# Mutating a nanobody against a PilZ domain-containing protein

The target was a PilZ domain-containing protein from an Acidobacteriota bacterium.

Target sequence: MLASERRQFQRVTLPQPIRAFVGPVPVYVVDASVSGLRVVHQNALPNVGTLCRLMFHWDIGPITVDCEVVHTMVHRRASAAGEKNTFHTGLRVLAADRQSEQRLRELVHVFASKARPKPNGGNGGDHS

Starting nanobody, numbered sequentially along the chain: QVQLQESGGGLVQPGGSLRLSCAASGFTSSIIVMRWYRQAPGEEREFVAFILVDGSKTNYADSVKGRFTISRDNGKNTLYLQMNSLKPEDTAVYFCVAGTVDQEDSWGQGTQVTVSS

Computed backbone of the complex, before any changes:
Amino acid sequence: MLASERRQFQRVTLPQPIRAFVGPVPVYVVDASVSGLRVVHQNALPNVGTLCRLMFHWDIGPITVDCEVVHTMVHRRASAAGEKNTFHTGLRVLAADRQSEQRLRELVHVFASKARPKPNGGNGGDHS
Amino acid sequence: QVQLQESGGGLVQPGGSLRLSCAASGFTSSIIVMRWYRQAPGEEREFVAFILVDGSKTNYADSVKGRFTISRDNGKNTLYLQMNSLKPEDTAVYFCVAGTVDQEDSWGQGTQVTVSS
Repeated sequence: MLASERRQFQRVTLPQPIRAFVGPVPVYVVDASVSGLRVVHQNALPNVGTLCRLMFHWDIGPITVDCEVVHTMVHRRASAAGEKNTFHTGLRVLAADRQSEQRLRELVHVFASKARPKPNGGNGGDHS
Repeated sequence: QVQLQESGGGLVQPGGSLRLSCAASGFTSSIIVMRWYRQAPGEEREFVAFILVDGSKTNYADSVKGRFTISRDNGKNTLYLQMNSLKPEDTAVYFCVAGTVDQEDSWGQGTQVTVSS
């Protein structure tokens, strides 16, 4: 399997994390592409390989996507009573209705374009 | 609840540097993200930078990118904003903001930064 096949979808870092839900569990979305999202959370999500539903709002409406949990990493372990672990979890997008898919595409497009200089006709090489 | 107290503001000349601090207390283990916002007189609050509390991700508003650095100490109870190459348009009240997954954001009272010759 070629590494280039795994990187074919543009992933953008959100300018700020977006509050969201995976099932009943509140999370923050921190990275997004049309095929996958990364979330940060303190309450447990389902195990790797499990299906789940991610839901959040962006701009004019909801984005609801059915996902598979791909990996979870512990970034901070609780060390005392009342403290919580902090996890990062990758979600692979499996399905979304047409409106959610379109809104997710637009979200990715908007934040990819904010990272780019103004277009100049496609020839490149402008230094002034 | 999370309580936040900013410090380190002041008067500085253009091109100068300041380091802001934000001390967090209370239920700090529930914090996932911390941010700096700023507000100039007569303007709406403007996002400046965020950091995930595990240090794995940061980002900045375009207007401060390359000049400002957000960080936390190893104890995880103090947020910093290192501000270099300051410009008059950086003049504002700077707010520390703490986010948890299940409650509204907590805001500090703010610290004034004035960049003037």

All structures and binding outcomes here were predicted by computation rather than measured.

## Round 1: F50L

The binder's F50, in CDR2, rested against target loop residues P15, Q16 and P17. Following F50L, the complex was predicted to be less stable. The variant could not be placed reliably, perhaps because leucine lacks the flat ring that stacks well against prolines. The starting design remained the current lead.

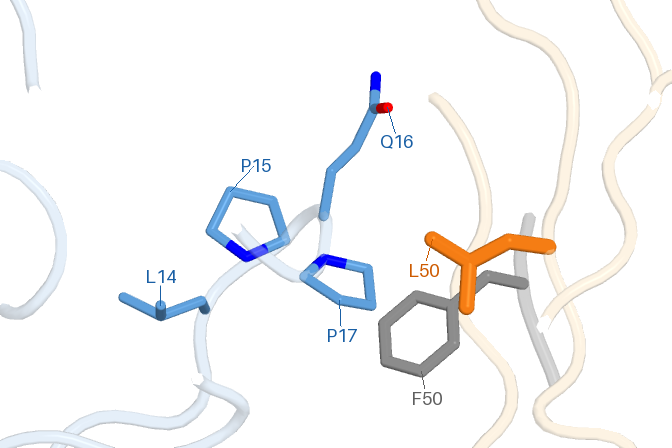
F50L beside target L14, P15, Q16 and P17, with the old side chain gray, the new one orange and target residues blue. In every panel, a dashed line is a polar contact in that particular model; the discussion ignores those that don't recur across predictions.

## Round 2: K57Q

In CDR2, K57 touched target V30 and formed a salt bridge with D31, but sat near the target's positively charged R38. K57Q in the binder strengthened predicted binding and was kept.

Glutamine hydrogen-bonded to R38. Replacing repulsion with a hydrogen bond apparently outweighed losing both the D31 salt bridge and another between binder D105 and target R19.

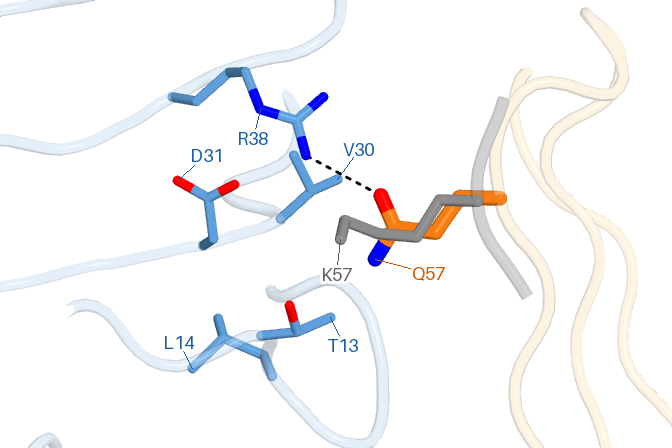
K57Q with target V30, D31 and R38.

## Round 3: S29F

S29 in CDR1 made a backbone hydrogen bond to target Q42 and lay against target K84. Swapping in S29F gave a far weaker binder in the prediction, and the mutation was dropped. No dependable pose emerged, possibly because the bulky ring did not fit where serine had.

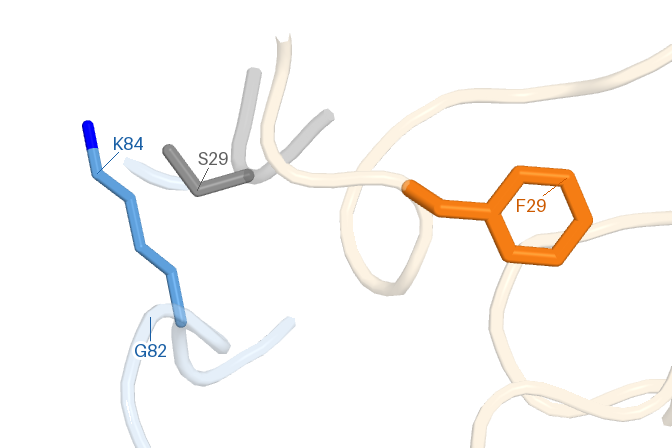
S29F near target G82 and K84, with the models superimposed.

## Round 4: D102N

The CDR3 residue D102 only grazed target R19. With D102N in place, the binder roughly matched the current lead in predicted binding. Asparagine grazed R19 too, while binder I32 gained contact with target V40. The negative charge seemed to contribute little, and D102 stayed.

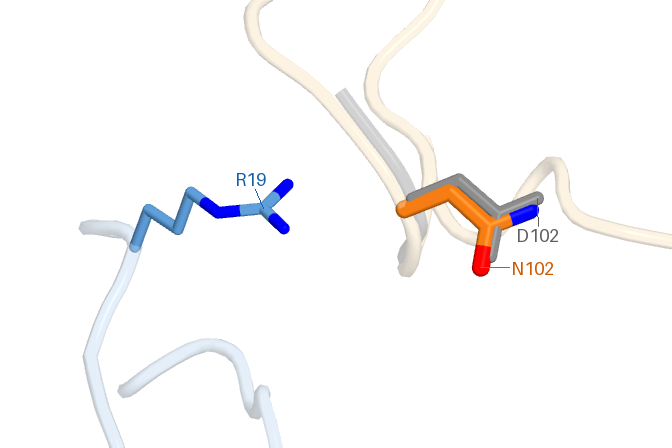
D102N beside target R19.

## Round 5: G99I

G99 in CDR3 made only glancing contact with target Y28. The computed verdict on G99I was strongly detrimental, so glycine remained. The variant had no trustworthy pose. Glycine takes little room and permits unusual backbone angles, and either property may have mattered here.

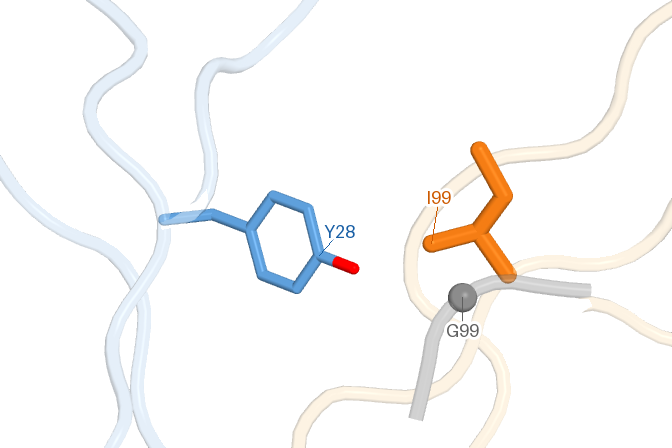
G99I beside target Y28.

## Round 6: S56F

S56 in CDR2 lightly brushed target H75 and H88. S56F amounted to a neutral mutation for predicted binding and was not kept. The ring did settle against both histidines, but that added contact brought no clear benefit, for reasons the contacts did not reveal.

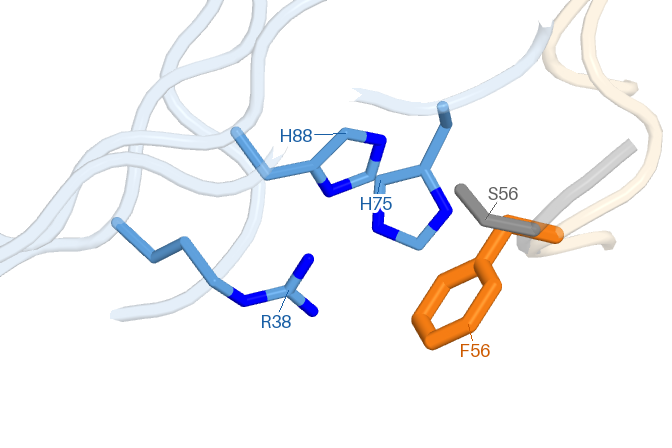
S56F with target R38, H75 and H88.

## Round 7: F50P

F50P replaced the binder ring lying along target P15, Q16 and P17 with proline. Following this mutation, the modeled complex was far less stable, and F50 was retained.

As with leucine, no reliable pose was found. Both results suggested a need for the aromatic ring, and proline may also have distorted the binder's backbone.

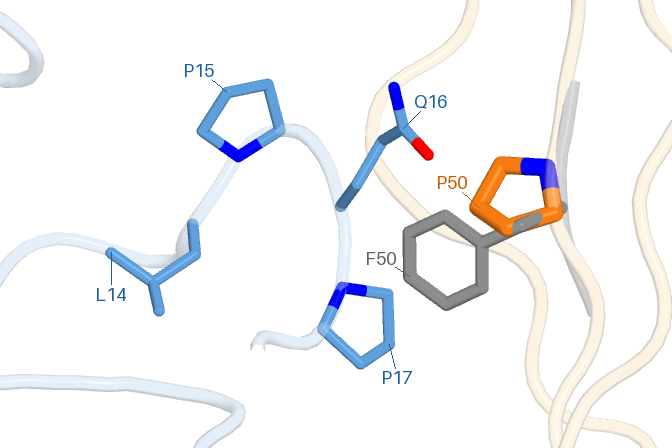
F50P beside target L14, P15, Q16 and P17, with the models superimposed.

## Round 8: D54T+G99A

D54 in CDR2 contacted target H75, R76 and T86 and hydrogen-bonded to H88, while binder G99 skimmed target Y28. D54T+G99A in the binder greatly weakened predicted binding, and both mutations were discarded.

The variant's placement was uncertain. Threonine may have disrupted aspartate's polar contacts, or even alanine may have been too large at position 99, but the effects could not be separated.

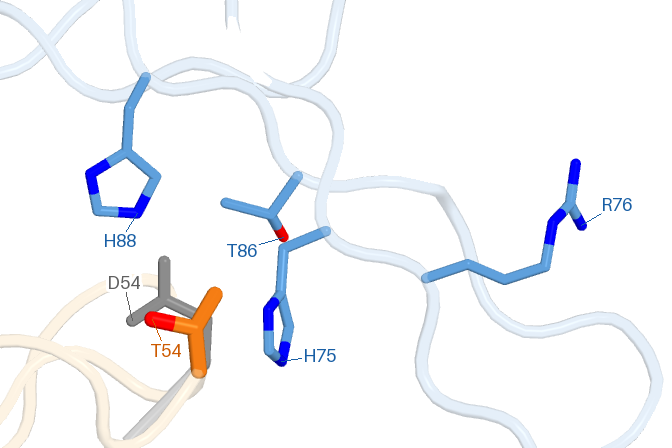
D54T with target H75, R76, T86 and H88.

## Round 9: V33L+Q103F

V33 in CDR1 leaned on target Y28, and Q103 in CDR3 scarcely reached target R19. Swapping in V33L+Q103F produced a binder predicted to be stronger, which became the current lead.

L33 touched target P17 as well as Y28. F103 made a backbone hydrogen bond to target R19 and spread across R19, F21, P26, V27 and Y28. Elsewhere, binder D105 regained its salt bridge with R19, binder S29 met target E83, and binder R35 lost a hydrogen bond to the target's P17 backbone. Better coverage of a largely hydrophobic surface probably helped, though neither mutation was tested alone.

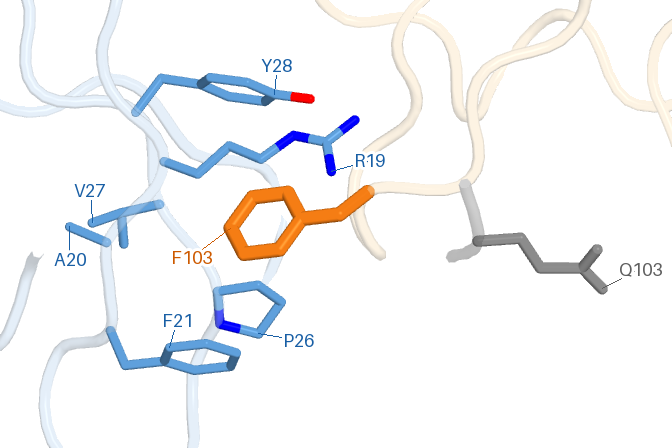
Q103F with target R19, F21, P26, V27 and Y28, with the models superimposed.

## Round 10: V101S

V101 in CDR3 sat at the fringe of target P26, Q42 and N43. With V101S in place, the binder was predicted to outperform the current lead, and replaced it.

Serine nestled against Q42 and hydrogen-bonded to it, while binder D102 gained a hydrogen bond to N43. A small hydroxyl-bearing side chain likely suited this polar loop better than nonpolar valine.

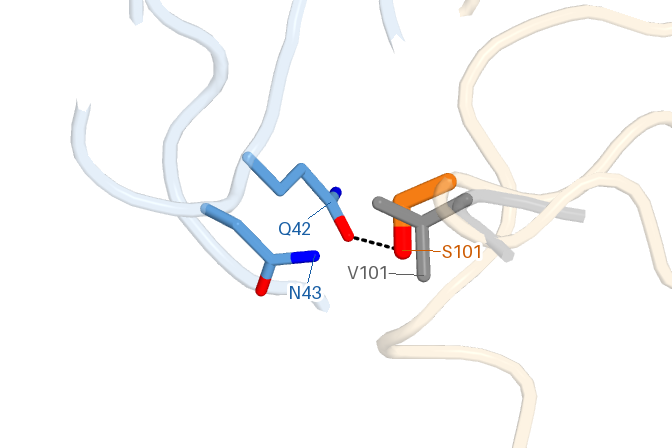
V101S beside target Q42 and N43.

## Round 11: I32Y

I32 in CDR1 was tucked against target Y28, H41 and Q42. The prediction judged I32Y severely detrimental, and isoleucine stayed. No convincing arrangement of the complex emerged, so crowding by the larger tyrosine was only a plausible explanation.

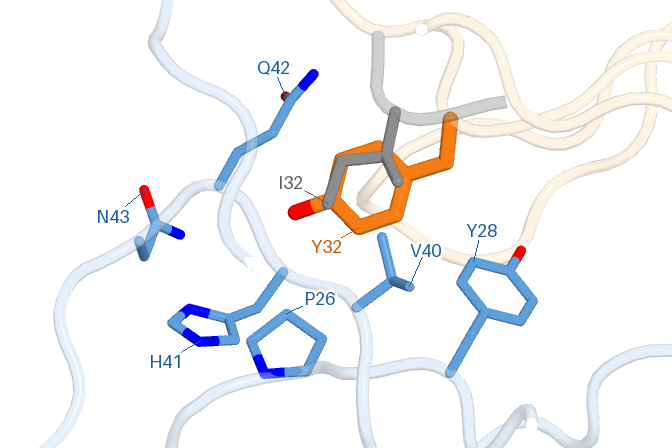
I32Y with target Y28, V40, H41 and Q42.

## Round 12: N59D+F103E

N59 in CDR2 touched target P15 and hydrogen-bonded to its backbone, while binder F103 covered target R19, F21, P26, V27 and Y28. N59D+F103E was a downgrade to predicted binding and was set aside.

D59 still touched P15 but lost the hydrogen bond, which aspartate's charged side chain cannot donate. E103 made only a backbone hydrogen bond to R19. The pose shifted, separating binder D102 from target N43. New contacts, from binder F47 and F50 to target P15 and from binder I31 to target Q42, apparently did not compensate. Either mutation could have been responsible.

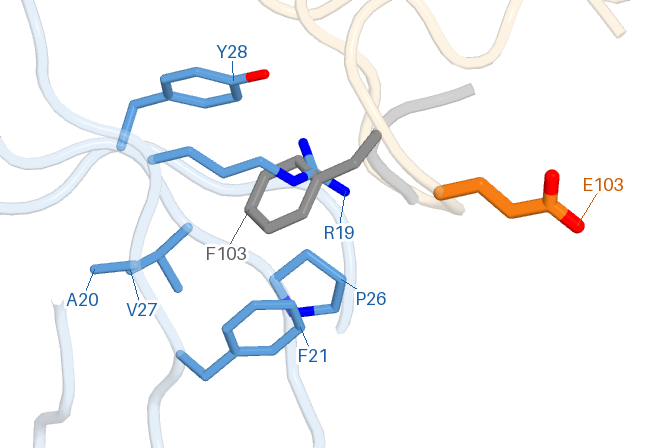
F103E with target R19, F21, P26, V27 and Y28.

## Round 13: V53T

V53 in CDR2 had no consistent contact with the target. Following V53T, the modeled complex was about equally stable. Threonine just reached target R77, and binder F50 gained contact with target P15. The position seemed too peripheral for this similarly sized replacement to matter, and valine was retained.

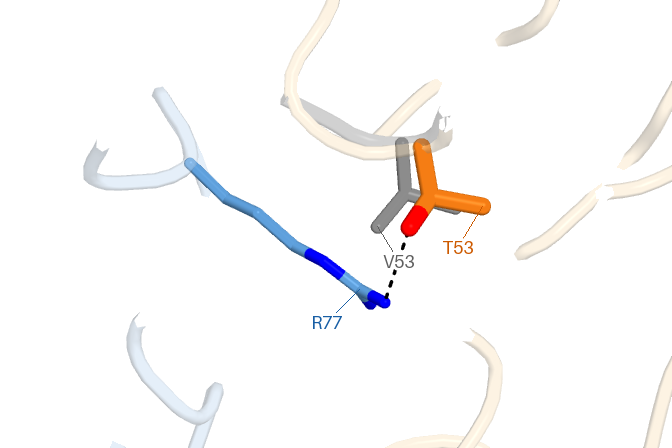
V53T near target R77.

## Round 14: D102N

D102N was tried again, now that binder D102 hydrogen-bonded to target N43. The mutation left predicted binding essentially as it was. Asparagine also bonded to N43, suggesting that this contact needed no charge. The current lead was unchanged.

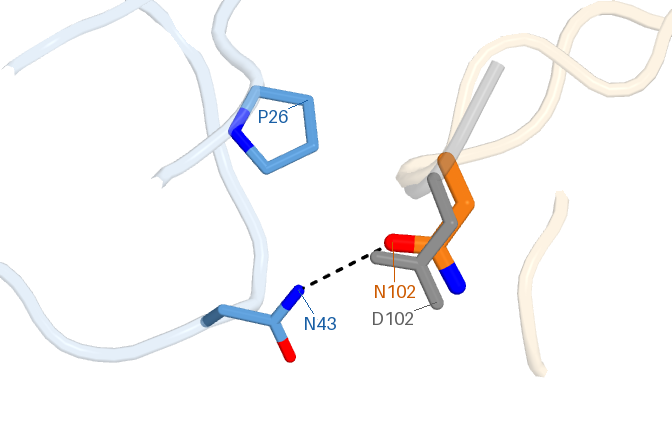
D102N with target P26 and N43.

## Round 15: L52I+D102N

L52 in CDR2 loosely bordered target P17, V30, V40 and H88, and binder D102 held its hydrogen bond to target N43. Swapping in L52I+D102N yielded stronger predicted binding, and both mutations were carried forward.

I52 lightly touched target P17, V40 and T86, while N102 kept the N43 bond. The pose shifted, and binder S56 came to rest on target H75. Because D102N alone had been neutral on the same lead, L52I probably drove the gain, alone or in concert with it. Its different branching may have reseated CDR2, although its own faint contacts explained little.

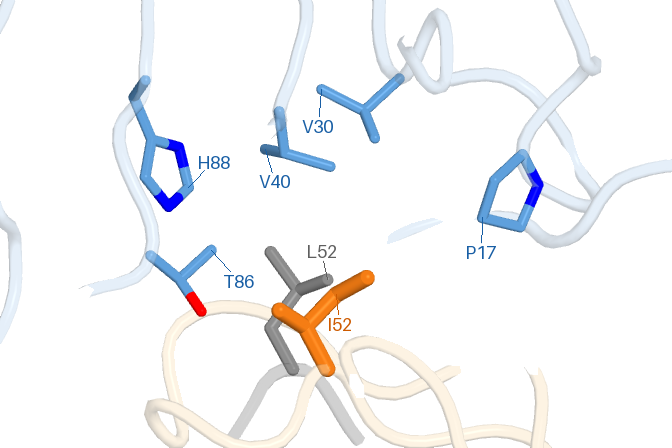
L52I with target P17, V30, V40, T86 and H88.

## Round 16: L33F

L33 in CDR1 lay against target P17 and Y28. With L33F in place, the binder fell far short of the current lead in predicted binding, so leucine stayed.

Phenylalanine touched the same residues, but the pose moved, adding contacts from binder S29 to target E83 and binder N59 to target P15. These contacts did not explain the loss, though the larger ring may have forced a poorer overall fit.

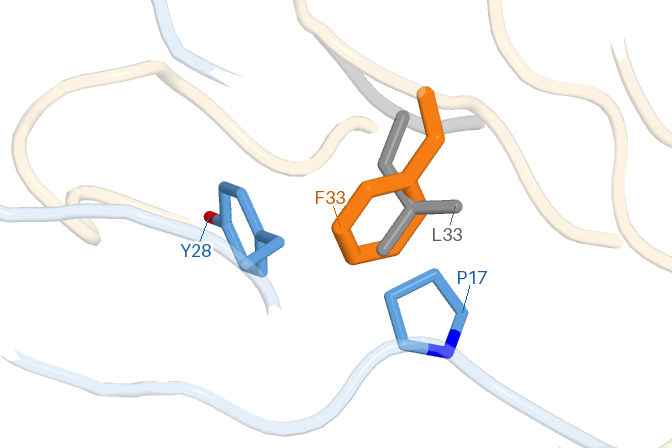
L33F beside target P17 and Y28.

## The final design: V33L+L52I+K57Q+V101S+D102N+Q103F

The best design came from round 15. It was predicted to bind far better than the starting nanobody, and its interface was modeled with confidence.

Final sequence: QVQLQESGGGLVQPGGSLRLSCAASGFTSSIILMRWYRQAPGEEREFVAFIIVDGSQTNYADSVKGRFTISRDNGKNTLYLQMNSLKPEDTAVYFCVAGTSNFEDSWGQGTQVTVSS

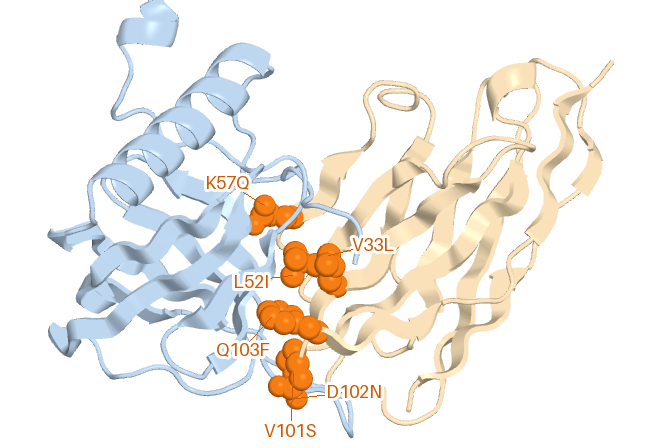
The whole final complex, with the target pale blue, the binder pale orange and side chains that differ from the start as orange spheres.

## What this target wants from a binder

The predictions favored well-fitted hydrophobic side chains around target P17 and Y28. On the binder, that meant aliphatic I32 and L33, aromatic F50 against target Q16 and P17, and aromatic F103 across target R19, F21 and P26 through Y28.

Around this core, they favored polar partners: binder Q57 for target R38, S101 for Q42, either aspartate or asparagine at 102 for N43, and D105 for R19. The final model also had hydrogen bonds from binder D54 and S56 to target H88 and from N59 to the target's P15 backbone, plus backbone bonds from binder S29 and T100 to target Q42 and Y28, respectively. Isoleucine was preferred at binder position 52, at least alongside N102.

The predictions argued against bulky replacements at binder positions 29 and 99, aromatic rings at 32 and 33, removing the ring at 50, and a positive charge at 57 beside target R38. They also disfavored D54T+G99A and the acidic N59D+F103E, each judged only as a pair.